Nanobody variants against a Rhodobacterales DUF2155 domain-containing protein

The starting design is a nanobody that sets all three CDR loops against the strands and neighbouring loops of its target, a DUF2155 domain-containing protein from Rhodobacterales. All structures and effects described here are predictions from a structural model, and none has been verified by experiment.

Target sequence: MIKFLSALVLTTVFALPSFAQQKASSGTGAELRVLDKVSGQSSNYDLMSGSSMQLGQLTISLRSCRFPEGAPANDAFAYIDVTETQTAQPIFGGWMIASSPALNAMEHSRYDVWVLRCKTS

Starting design: EVQLVESGGGVVQPGRSLRLSCAASGFYFEIFSMSWVRQAPGKGLEWIGDISFNGITNYNPSLKSLVTISRDDSTNTLYLQMNSLRAEDTAIYYCAKGGLSKYGGFDLWGKGTLVTVSS

This is the structural model for those sequences.
């Protein structure tokens, strides 16, 4: 009887063509920053995904906050809807990016709103 | 580099089904809406439908019963299932990426894949 045991040498080879598969994970909410351009004051607000808050005569709704998988401090992507509260007139809708707040900025005469980070717990 | 690459086109007999794929790279696929658009020979662009980041679909009413759009965010892939294909479905099929604003249009297009429905 001959029993034959081979040692397996594991060599990790990173195949490089660059495939930056960019994945994100869901947070539980977002931290938003608001500048009131009339008063000059800025404030931070926490908002859970699926929730809304009042900001003057605006309603700010957060649908989702996504962040780079495994790296929640690196960036945040928040899907925000803003309406005038009494009329439901749309003011803003879409993704805000924490690392590039000017890319899809809300246009409003009184308030600037942007995402700082996703909440993860 | 930001890219959209369609595949799965070819020659297919009438009445058959075909699934097209669109491989996305270089961006966070899962946060964008994605769309399918086609162009038949000698015609303008025809919107087929779209799928939002959360999986909600909208279809061209004239095609709604014949097509299904899906996405797989784990593989950054958009799909178009087409059923009961007809000669008039012969076209170049493009995938397109939505922008950051929900009110905006498309900001990136693939090169397309040709589907020919012929006996």
């Amino acid at each position: 009887m001959i029993k034959f045991l081979s040692a397996l040498v594991l060599t990790t080879v990173f195949a490089l063509p660059s495939f930056a598969q960019q994945k994100a994970s869901s947070g539980t909410g977002a931290e938003l920053r608001v500048l009131d351009k009339v008063s000059g004051q800025s404030s931070n607000y926490d908002l859970m995904s699926g929730s809304s808050m009042q900001l003057g005569q605006l309603t700010i709704s957060l649908r989702s906050c996504r962040f780079p998988e495994g790296a929640p401090a690196n960036d945040a992507f928040a899907y925000i809807d803003v309406t005038e509260t009494q009329t439901a007139q749309p003011i803003f809708g879409g993704w805000m990016i924490a690392s590039s707040p000017a890319l899809n900025a809300m246009e409003h005469s009184r308030y600037d709103v942007w995402v700082l980070r996703c909440k993860t717990s | 580099e930001v890219q959209l690459v369609e595949s799965g086109g070819g020659v297919v007999q009438p009445g058959r089904s075909l699934r097209l794929s669109c491989a996305a790279s270089g961006f966070y696929f899962e946060i964008f809406s994605m769309s399918w658009v086609r162009q038949a020979p000698g015609k303008g662009l025809e919107w087929i439908g779209d799928i939002s980041f959360n999986g909600i679909t909208n279809y061209n009413p004239s095609l709604k019963s014949l097509v299904t759009i899906s996405r797989d965010d784990s593989t950054n892939t958009l799909y178009l299932q087409m059923n009961s294909l007809r000669a008039e479905d012969t076209a170049i099929y493009y995938c397109a990426k939505g922008g950051l604003s929900k009110y905006g249009g498309f900001d990136l297009w693939g090169k397309g894949t040709l589907v020919t429905v012929s006996s």

Numbering is sequential along each chain and follows no antibody scheme. In CDR1, Tyr28, Glu30 and Ile31 cover the target's Gln22 to Ala24 stretch and its Arg66, Phe77 and Trp95. Phe53 of CDR2 lies against target Arg63, Tyr79 and Trp95. In CDR3, Leu100 and Lys102 form backbone-to-backbone hydrogen bonds with target Trp95 and Gly93, respectively. Each round mutates the best design so far, called the template, and is judged against it.

Round 1. Y28L+S101M replaces Tyr28, which rests on target Gln22, Lys23 and Phe77, and Ser101, which grazes target Gly93, Gly94 and Asn104. The variant's predicted grip on the target is far looser than before. No reliable pose emerges, and either the lost ring or the longer side chain at 101 could be responsible.

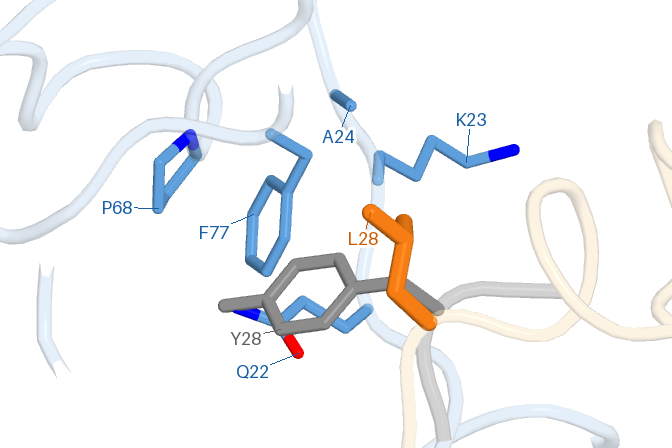
Y28L, with the old side chain in gray, the new one in orange, and target Gln22, Lys23, Ala24, Pro68 and Phe77 in blue. In every panel, a dashed line is a polar contact in that particular model; the description keeps to bonds found in a majority of the models.

Round 2. Y28I+Y103L removes the same tyrosine along with binder Tyr103, which only brushes target Pro90, Phe92 and Gly93. Introducing the pair is expected to lower binding sharply. The variant cannot be placed with confidence. Both rounds so far change Tyr28, which casts suspicion on that position without isolating it.

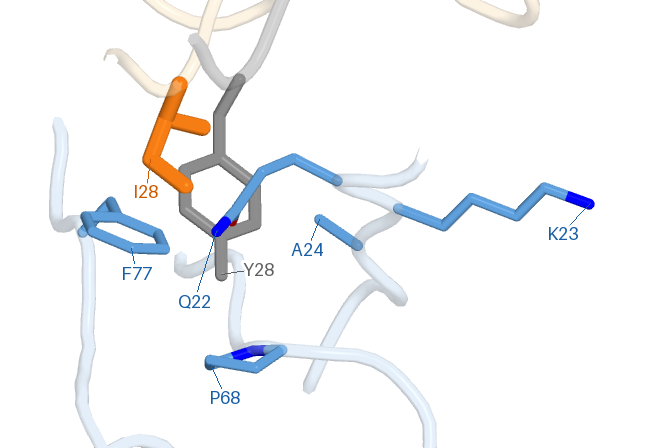
Y28I among target Gln22, Lys23, Ala24, Pro68 and Phe77.

Round 3. G26H+E30D changes Gly26, in faint contact with target Ala20 and Gln22, and Glu30, which forms a salt bridge with target Arg66, leans on Ala24 and hydrogen-bonds to its backbone. As a result, predicted affinity increases, and the variant becomes the template. Asp30 keeps both polar contacts but gives up the packing, while His26 skims target Phe19 and Gln21. These contacts do not explain the gain.

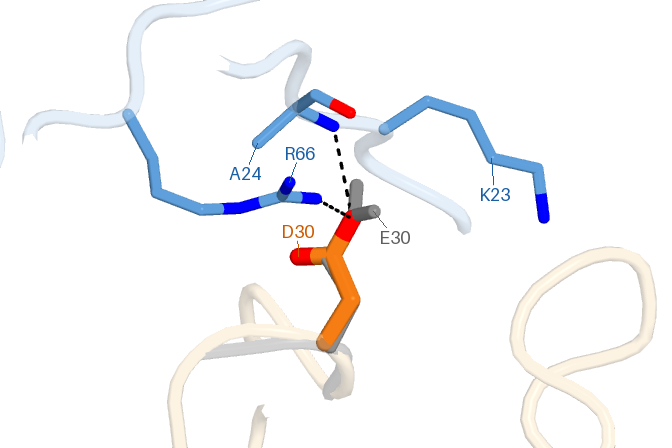
E30D beside target Lys23, Ala24 and Arg66, with the old binder laid onto the new pose.

Round 4. D30Y replaces the aspartate that holds target Arg66 and the Ala24 backbone. In our computational screen, it is predicted to weaken binding. Tyr30 lies against target Ala24 and Phe77 but makes neither polar contact. The pose shifts, taking Tyr28 off target Lys23 and Pro68 and breaking a backbone hydrogen bond between binder Asp73 and target Lys23. An acid at 30 probably helps hold CDR1 in register.

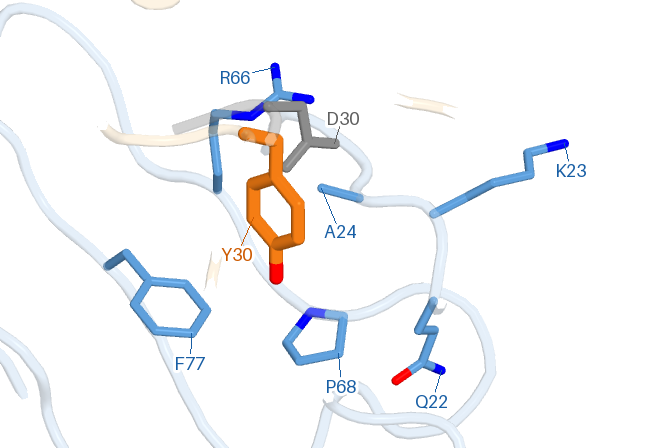
D30Y with target Lys23, Ala24, Arg66, Pro68 and Phe77.

Round 5. F106Y+D107W alters two CDR3 residues that have no lasting contact with the target. The variant's modelled grip is looser than before. Neither new side chain engages the target, so contacts offer no explanation, although an effect on the loop's shape is possible.

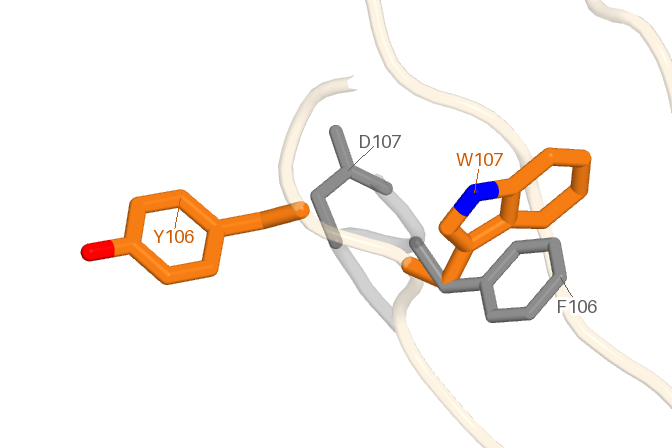
F106Y+D107W, with the old binder laid onto the new pose and no target residue near enough to draw.

Round 6. N54D puts a negative charge on a CDR2 position where asparagine has no regular partner on the target. Introducing it is predicted to raise binding, and it joins the template. Asp54 forms a salt bridge with target Arg63. Aspartate is nearly the same shape as asparagine, so the gain likely comes from complementing this basic part of the target.

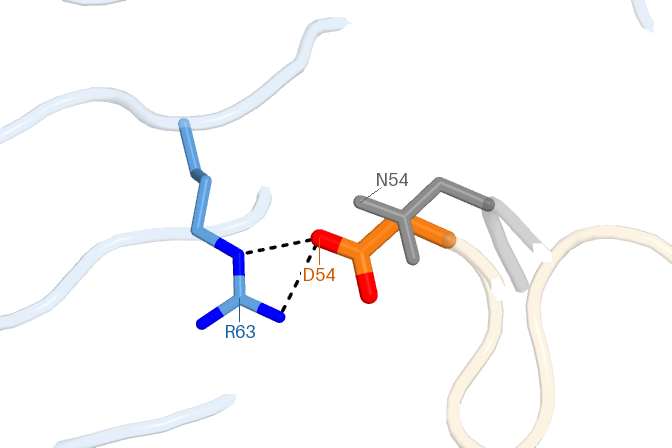
N54D next to target Arg63.

Round 7. Y28G+Y103F strips the side chain from Tyr28, now lying against target Gln22, Lys23, Ala24, Pro68 and Phe77, and the hydroxyl from the lightly engaged Tyr103. As a result, computed affinity decreases steeply. There is no dependable pose to inspect. Emptying the broad contact at 28 seems the likelier cause, though the mutations are not separated.

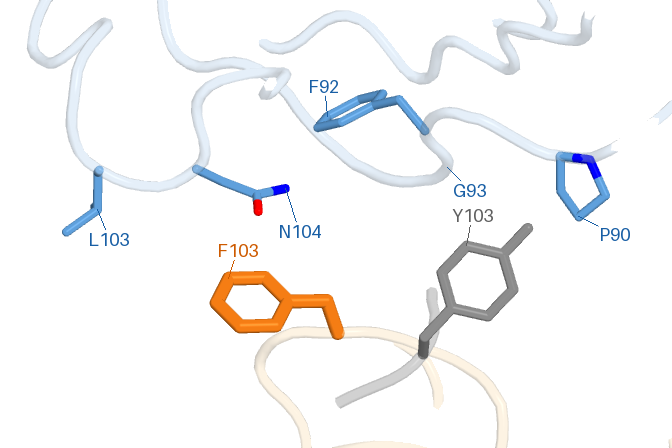
Y103F near target Pro90, Phe92 and Gly93, with the variant laid onto the earlier design's pose.

Round 8. S101L enlarges the serine that sits at the edge of contact with target Gly93, Gly94 and Asn104. This single mutation is predicted to weaken binding greatly. Leu101 does gain packing against target Asn104. However, its neighbours Leu100 and Lys102 bond to the target's backbone in the template, and such a close approach may suit only a small side chain between them.

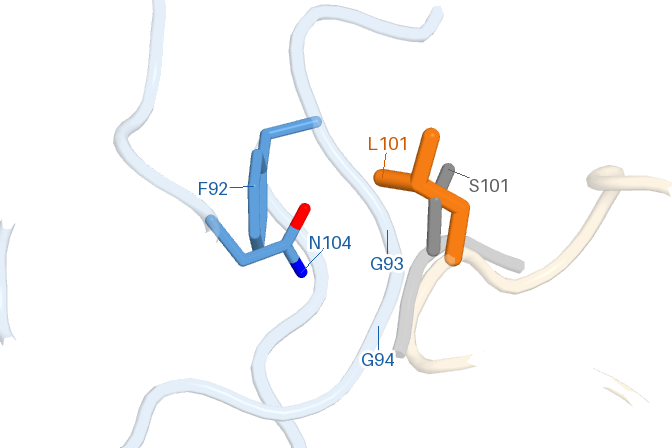
S101L with target Phe92, Gly93, Gly94 and Asn104.

Round 9. D30E+I31L lengthens the acid bonded to target Ala24 and Arg66 and reshapes Ile31, which nestles against target Arg66, Phe77 and Trp95 with a backbone hydrogen bond to the last. The variant's predicted grip is tighter than before, and both mutations enter the template. Glu30 keeps its polar bonds and regains packing on target Ala24, Leu31 keeps the same partners, and binder Phe53 now reaches target Arg66. A snugger fit around that arginine is plausible, but neither mutation can be credited alone.

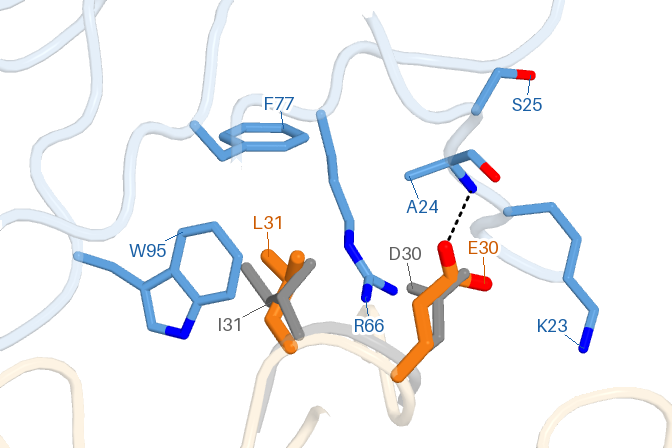
D30E+I31L against target Ala24, Arg66, Phe77 and Trp95.

Round 10. Y28R+K102H changes Tyr28, seated on target Gln22 to Ala24 and Phe77, and Lys102. Besides its backbone bond, the lysine forms a salt bridge with target Asp81 and lies along Tyr79 and Gly93, near the like charge of Arg63. Introducing both mutations is expected to lower binding severely. No trustworthy pose results. Arginine lacks the aromatic ring, and the shorter, mostly neutral histidine is probably a poor partner for target Asp81.

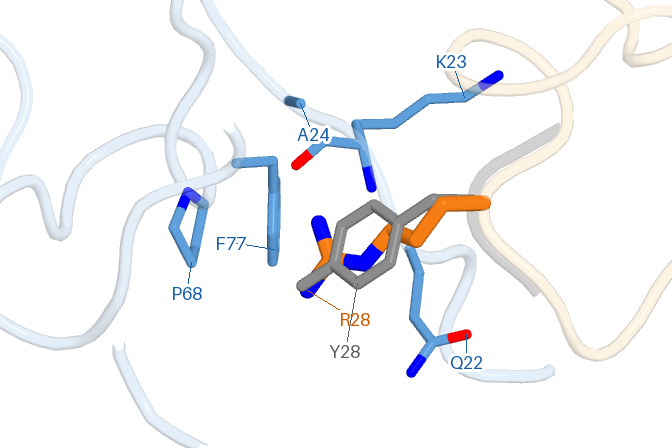
Y28R near target Gln22, Lys23, Ala24 and Phe77, with the variant laid onto the earlier design's pose.

Round 11. L100H+S101H replaces the lightly touching Ser101 and its neighbour Leu100, which bonds to the backbone of target Trp95 and fits against target Ile97, Leu103 and Asn104. As a result, modelled affinity decreases a great deal. Yet His100 retains those contacts, and both histidines add hydrogen bonds to target Asn104. The new bonds may not repay placing a polar ring on a largely hydrophobic patch, or adding bulk at 101.

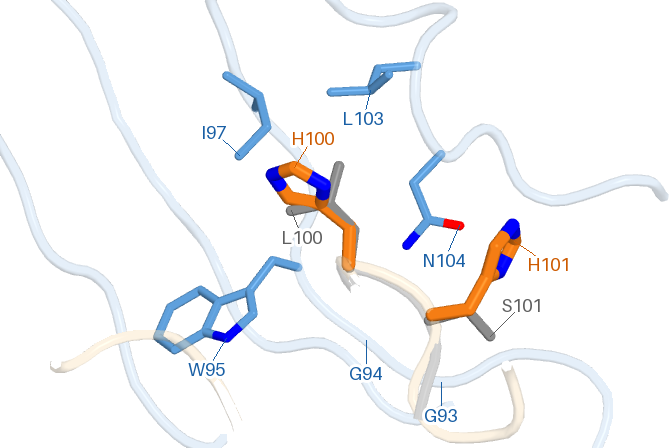
L100H+S101H with target Trp95, Ile97, Leu103 and Asn104.

Round 12. Y28R+Y103T takes Tyr28 from its seat on target Gln22 to Ala24 and Phe77, and shrinks Tyr103 at the fringe of target Pro90, Phe92 and Gly93. In the screen, the pair is predicted to weaken binding heavily. The pose is again uncertain. Lys102 is intact this time, which points further toward a need for the ring at 28.

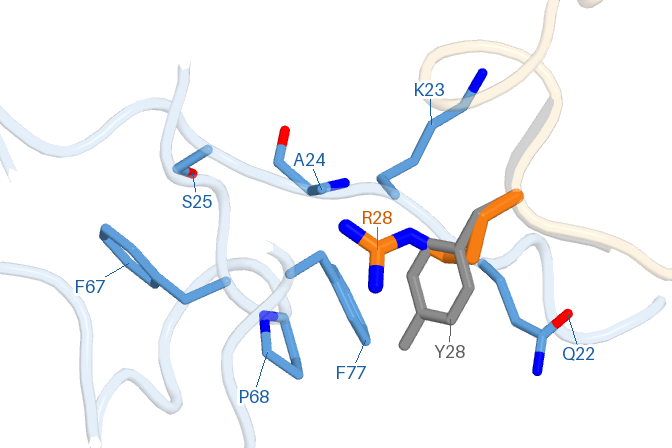
Y28R by target Gln22 to Ser25, Phe67, Pro68 and Phe77, with the variant laid onto the earlier design's pose.

Round 13. D54Y exchanges the acid paired with target Arg63 for an aromatic ring. The variant's computed grip is looser than before. Tyr54 leans on that arginine without a salt bridge, and binder Phe53 loses touch with target Arg66. Packing appears to be a poor substitute for opposite charge here.

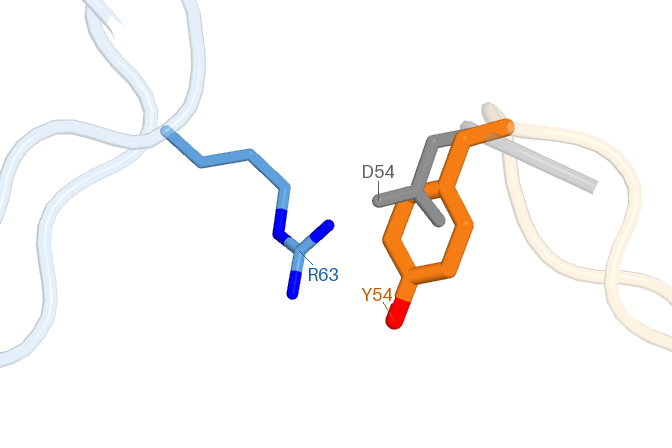
D54Y next to target Arg63.

Round 14. Y28F+F53M removes the hydroxyl from Tyr28, still on target Gln22 to Ala24 and Phe77, and replaces Phe53, which spans target Arg63, Ser64, Arg66, Tyr79 and Trp95. Introducing the two is predicted to lower binding. Phe28 keeps the tyrosine's partners and adds target Pro68, while Met53 misses target Ser64 and Arg66. Binder Asn76 loses a hydrogen bond to target Gln21, though Leu100 gains packing on target Trp95. The retained ring at 28 may explain why the drop is milder than with other substitutions there, and the smaller footprint at 53 may contribute to the loss.

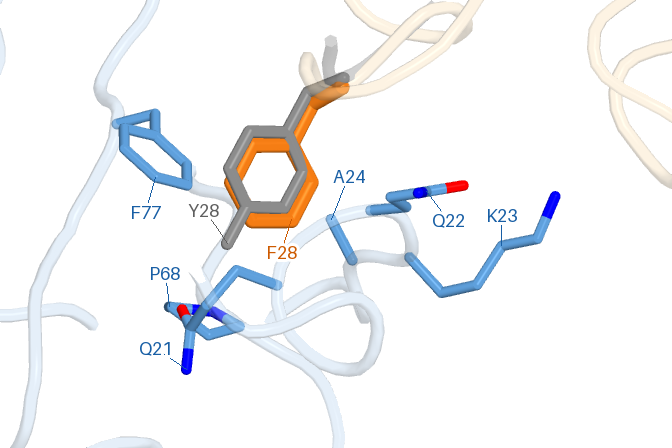
Y28F among target Gln21 to Ala24, Pro68 and Phe77.

Round 15. L100I+S101D moves the branch point of the leucine that meets target Ile97, Leu103 and Asn104, and puts an acid in place of the serine near target Gly93, Gly94 and Asn104. As a result, predicted affinity falls far below the template's. Ile100 still covers the patch but loses the backbone bond to target Trp95, Asp101 makes only glancing contact, and Lys102 comes away from target Tyr79. Branching close to the backbone, an unpaired charge, or both may disturb how CDR3 sits.

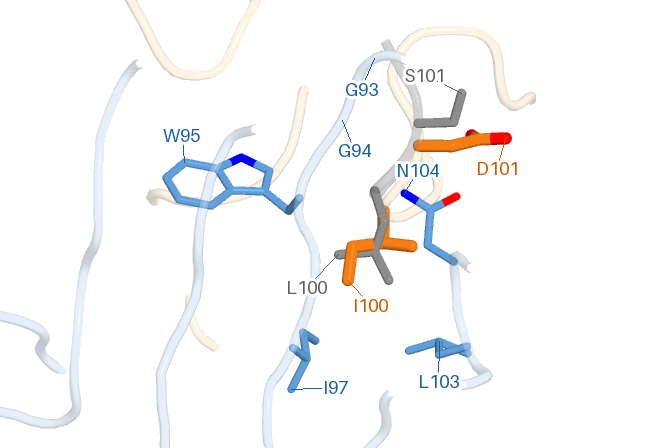
L100I+S101D with target Gly93 to Trp95, Ile97, Leu103 and Asn104.

Round 16. F53L+D54F replaces both the broadly packed ring of CDR2 and the acid that pairs with target Arg63. The combination is predicted to weaken binding greatly. Leu53 keeps only target Tyr79 and Trp95, and Phe54 rests on target Arg63 and Tyr79. Binder Leu100 picks up packing on target Trp95, but Glu30 loses its bond to the target's Ala24 backbone. A ring at 54 apparently cannot make up for the lost charge and the reduced packing at 53.

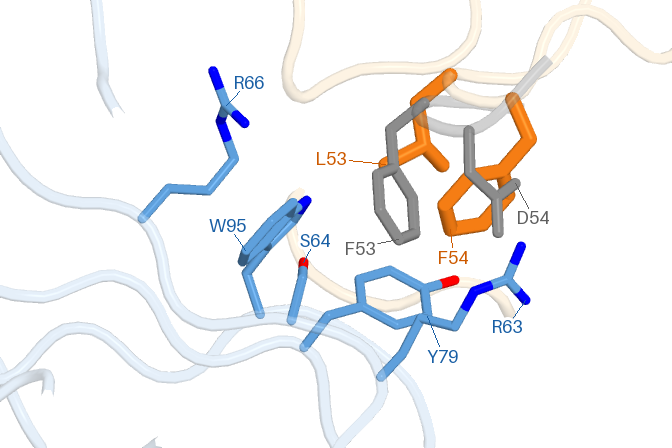
F53L+D54F against target Arg63, Ser64, Arg66, Tyr79 and Trp95.

Round 17. K102R swaps the lysine that engages target Asp81, Tyr79 and Gly93 for another basic residue. The variant's predicted grip is about as tight as before, and the template keeps lysine. Arg102 preserves the salt bridge and backbone bond, stays near target Arg63, and trades packing on Tyr79 for a hydrogen bond. Binder Leu100 adds packing on target Trp95. Either long, positive side chain seems to serve.

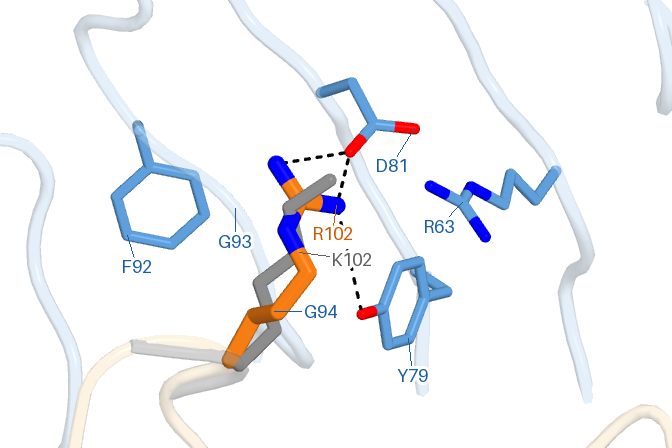
K102R with target Arg63, Tyr79, Asp81 and Gly93.

Round 18. H26G+K102R repeats that swap opposite target Asp81 and removes His26, which now rests on target Phe19. Introducing both is expected to leave binding essentially intact, and the template is unchanged. Arg102 behaves as in round 17, and Gly26 only brushes target Ala20 and Gln22, suggesting that the histidine adds little. The salt bridge from Asp54 to target Arg63 also disappears without evident cost, so the acid's benefit may not depend on one fixed pairing.

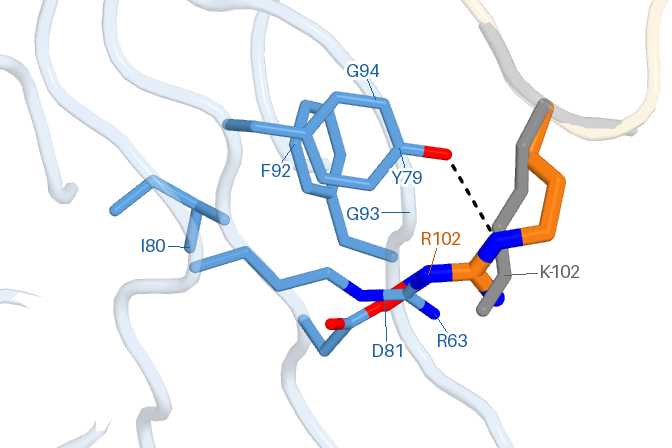
K102R amid target Arg63, Tyr79, Ile80, Asp81 and Gly93.

The best design overall is the template from round 9, which is predicted to bind far better than the start. It carries G26H+I31L+N54D, with position 30 back at glutamate.

Final design: EVQLVESGGGVVQPGRSLRLSCAASHFYFELFSMSWVRQAPGKGLEWIGDISFDGITNYNPSLKSLVTISRDDSTNTLYLQMNSLRAEDTAIYYCAKGGLSKYGGFDLWGKGTLVTVSS

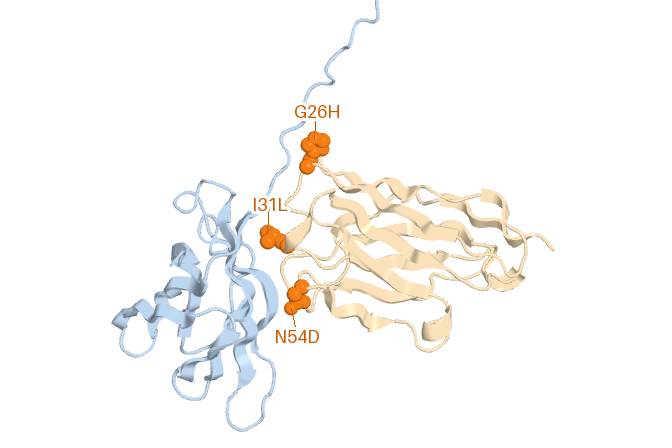
The whole final complex, with the target pale blue, the binder pale orange and the side chains that differ from the start as orange spheres.

Against this target, the predictions favor a binder that combines aromatic packing with matched charges. In CDR1 they favor a ring at 28, over target Gln22 to Ala24 and Phe77, although that position is never mutated alone. They also favor an acid at 30 for target Arg66 and the Ala24 backbone, and an aliphatic residue such as leucine at 31 against target Phe77 and Trp95. Position 26 looks tolerant, and the framework's Asp73 and Asn76 add hydrogen bonds to the target loop around Gln21 and Lys23. In CDR2, the preferred pair is phenylalanine at 53, spanning the target's Arg63, Arg66, Tyr79 and Trp95, and aspartate at 54 facing Arg63. In CDR3, it is leucine at 100 on target Ile97 and Leu103 and lysine or arginine at 102 for target Asp81, with a small serine between them and both backbone bonds intact.

The predictions disfavor non-aromatic residues at 28, rings in place of the acids at 30 and 54, and larger side chains at 101. They also suggest caution with binder Phe106 and Asp107, since changing them together costs predicted affinity even though neither steadily touches the target.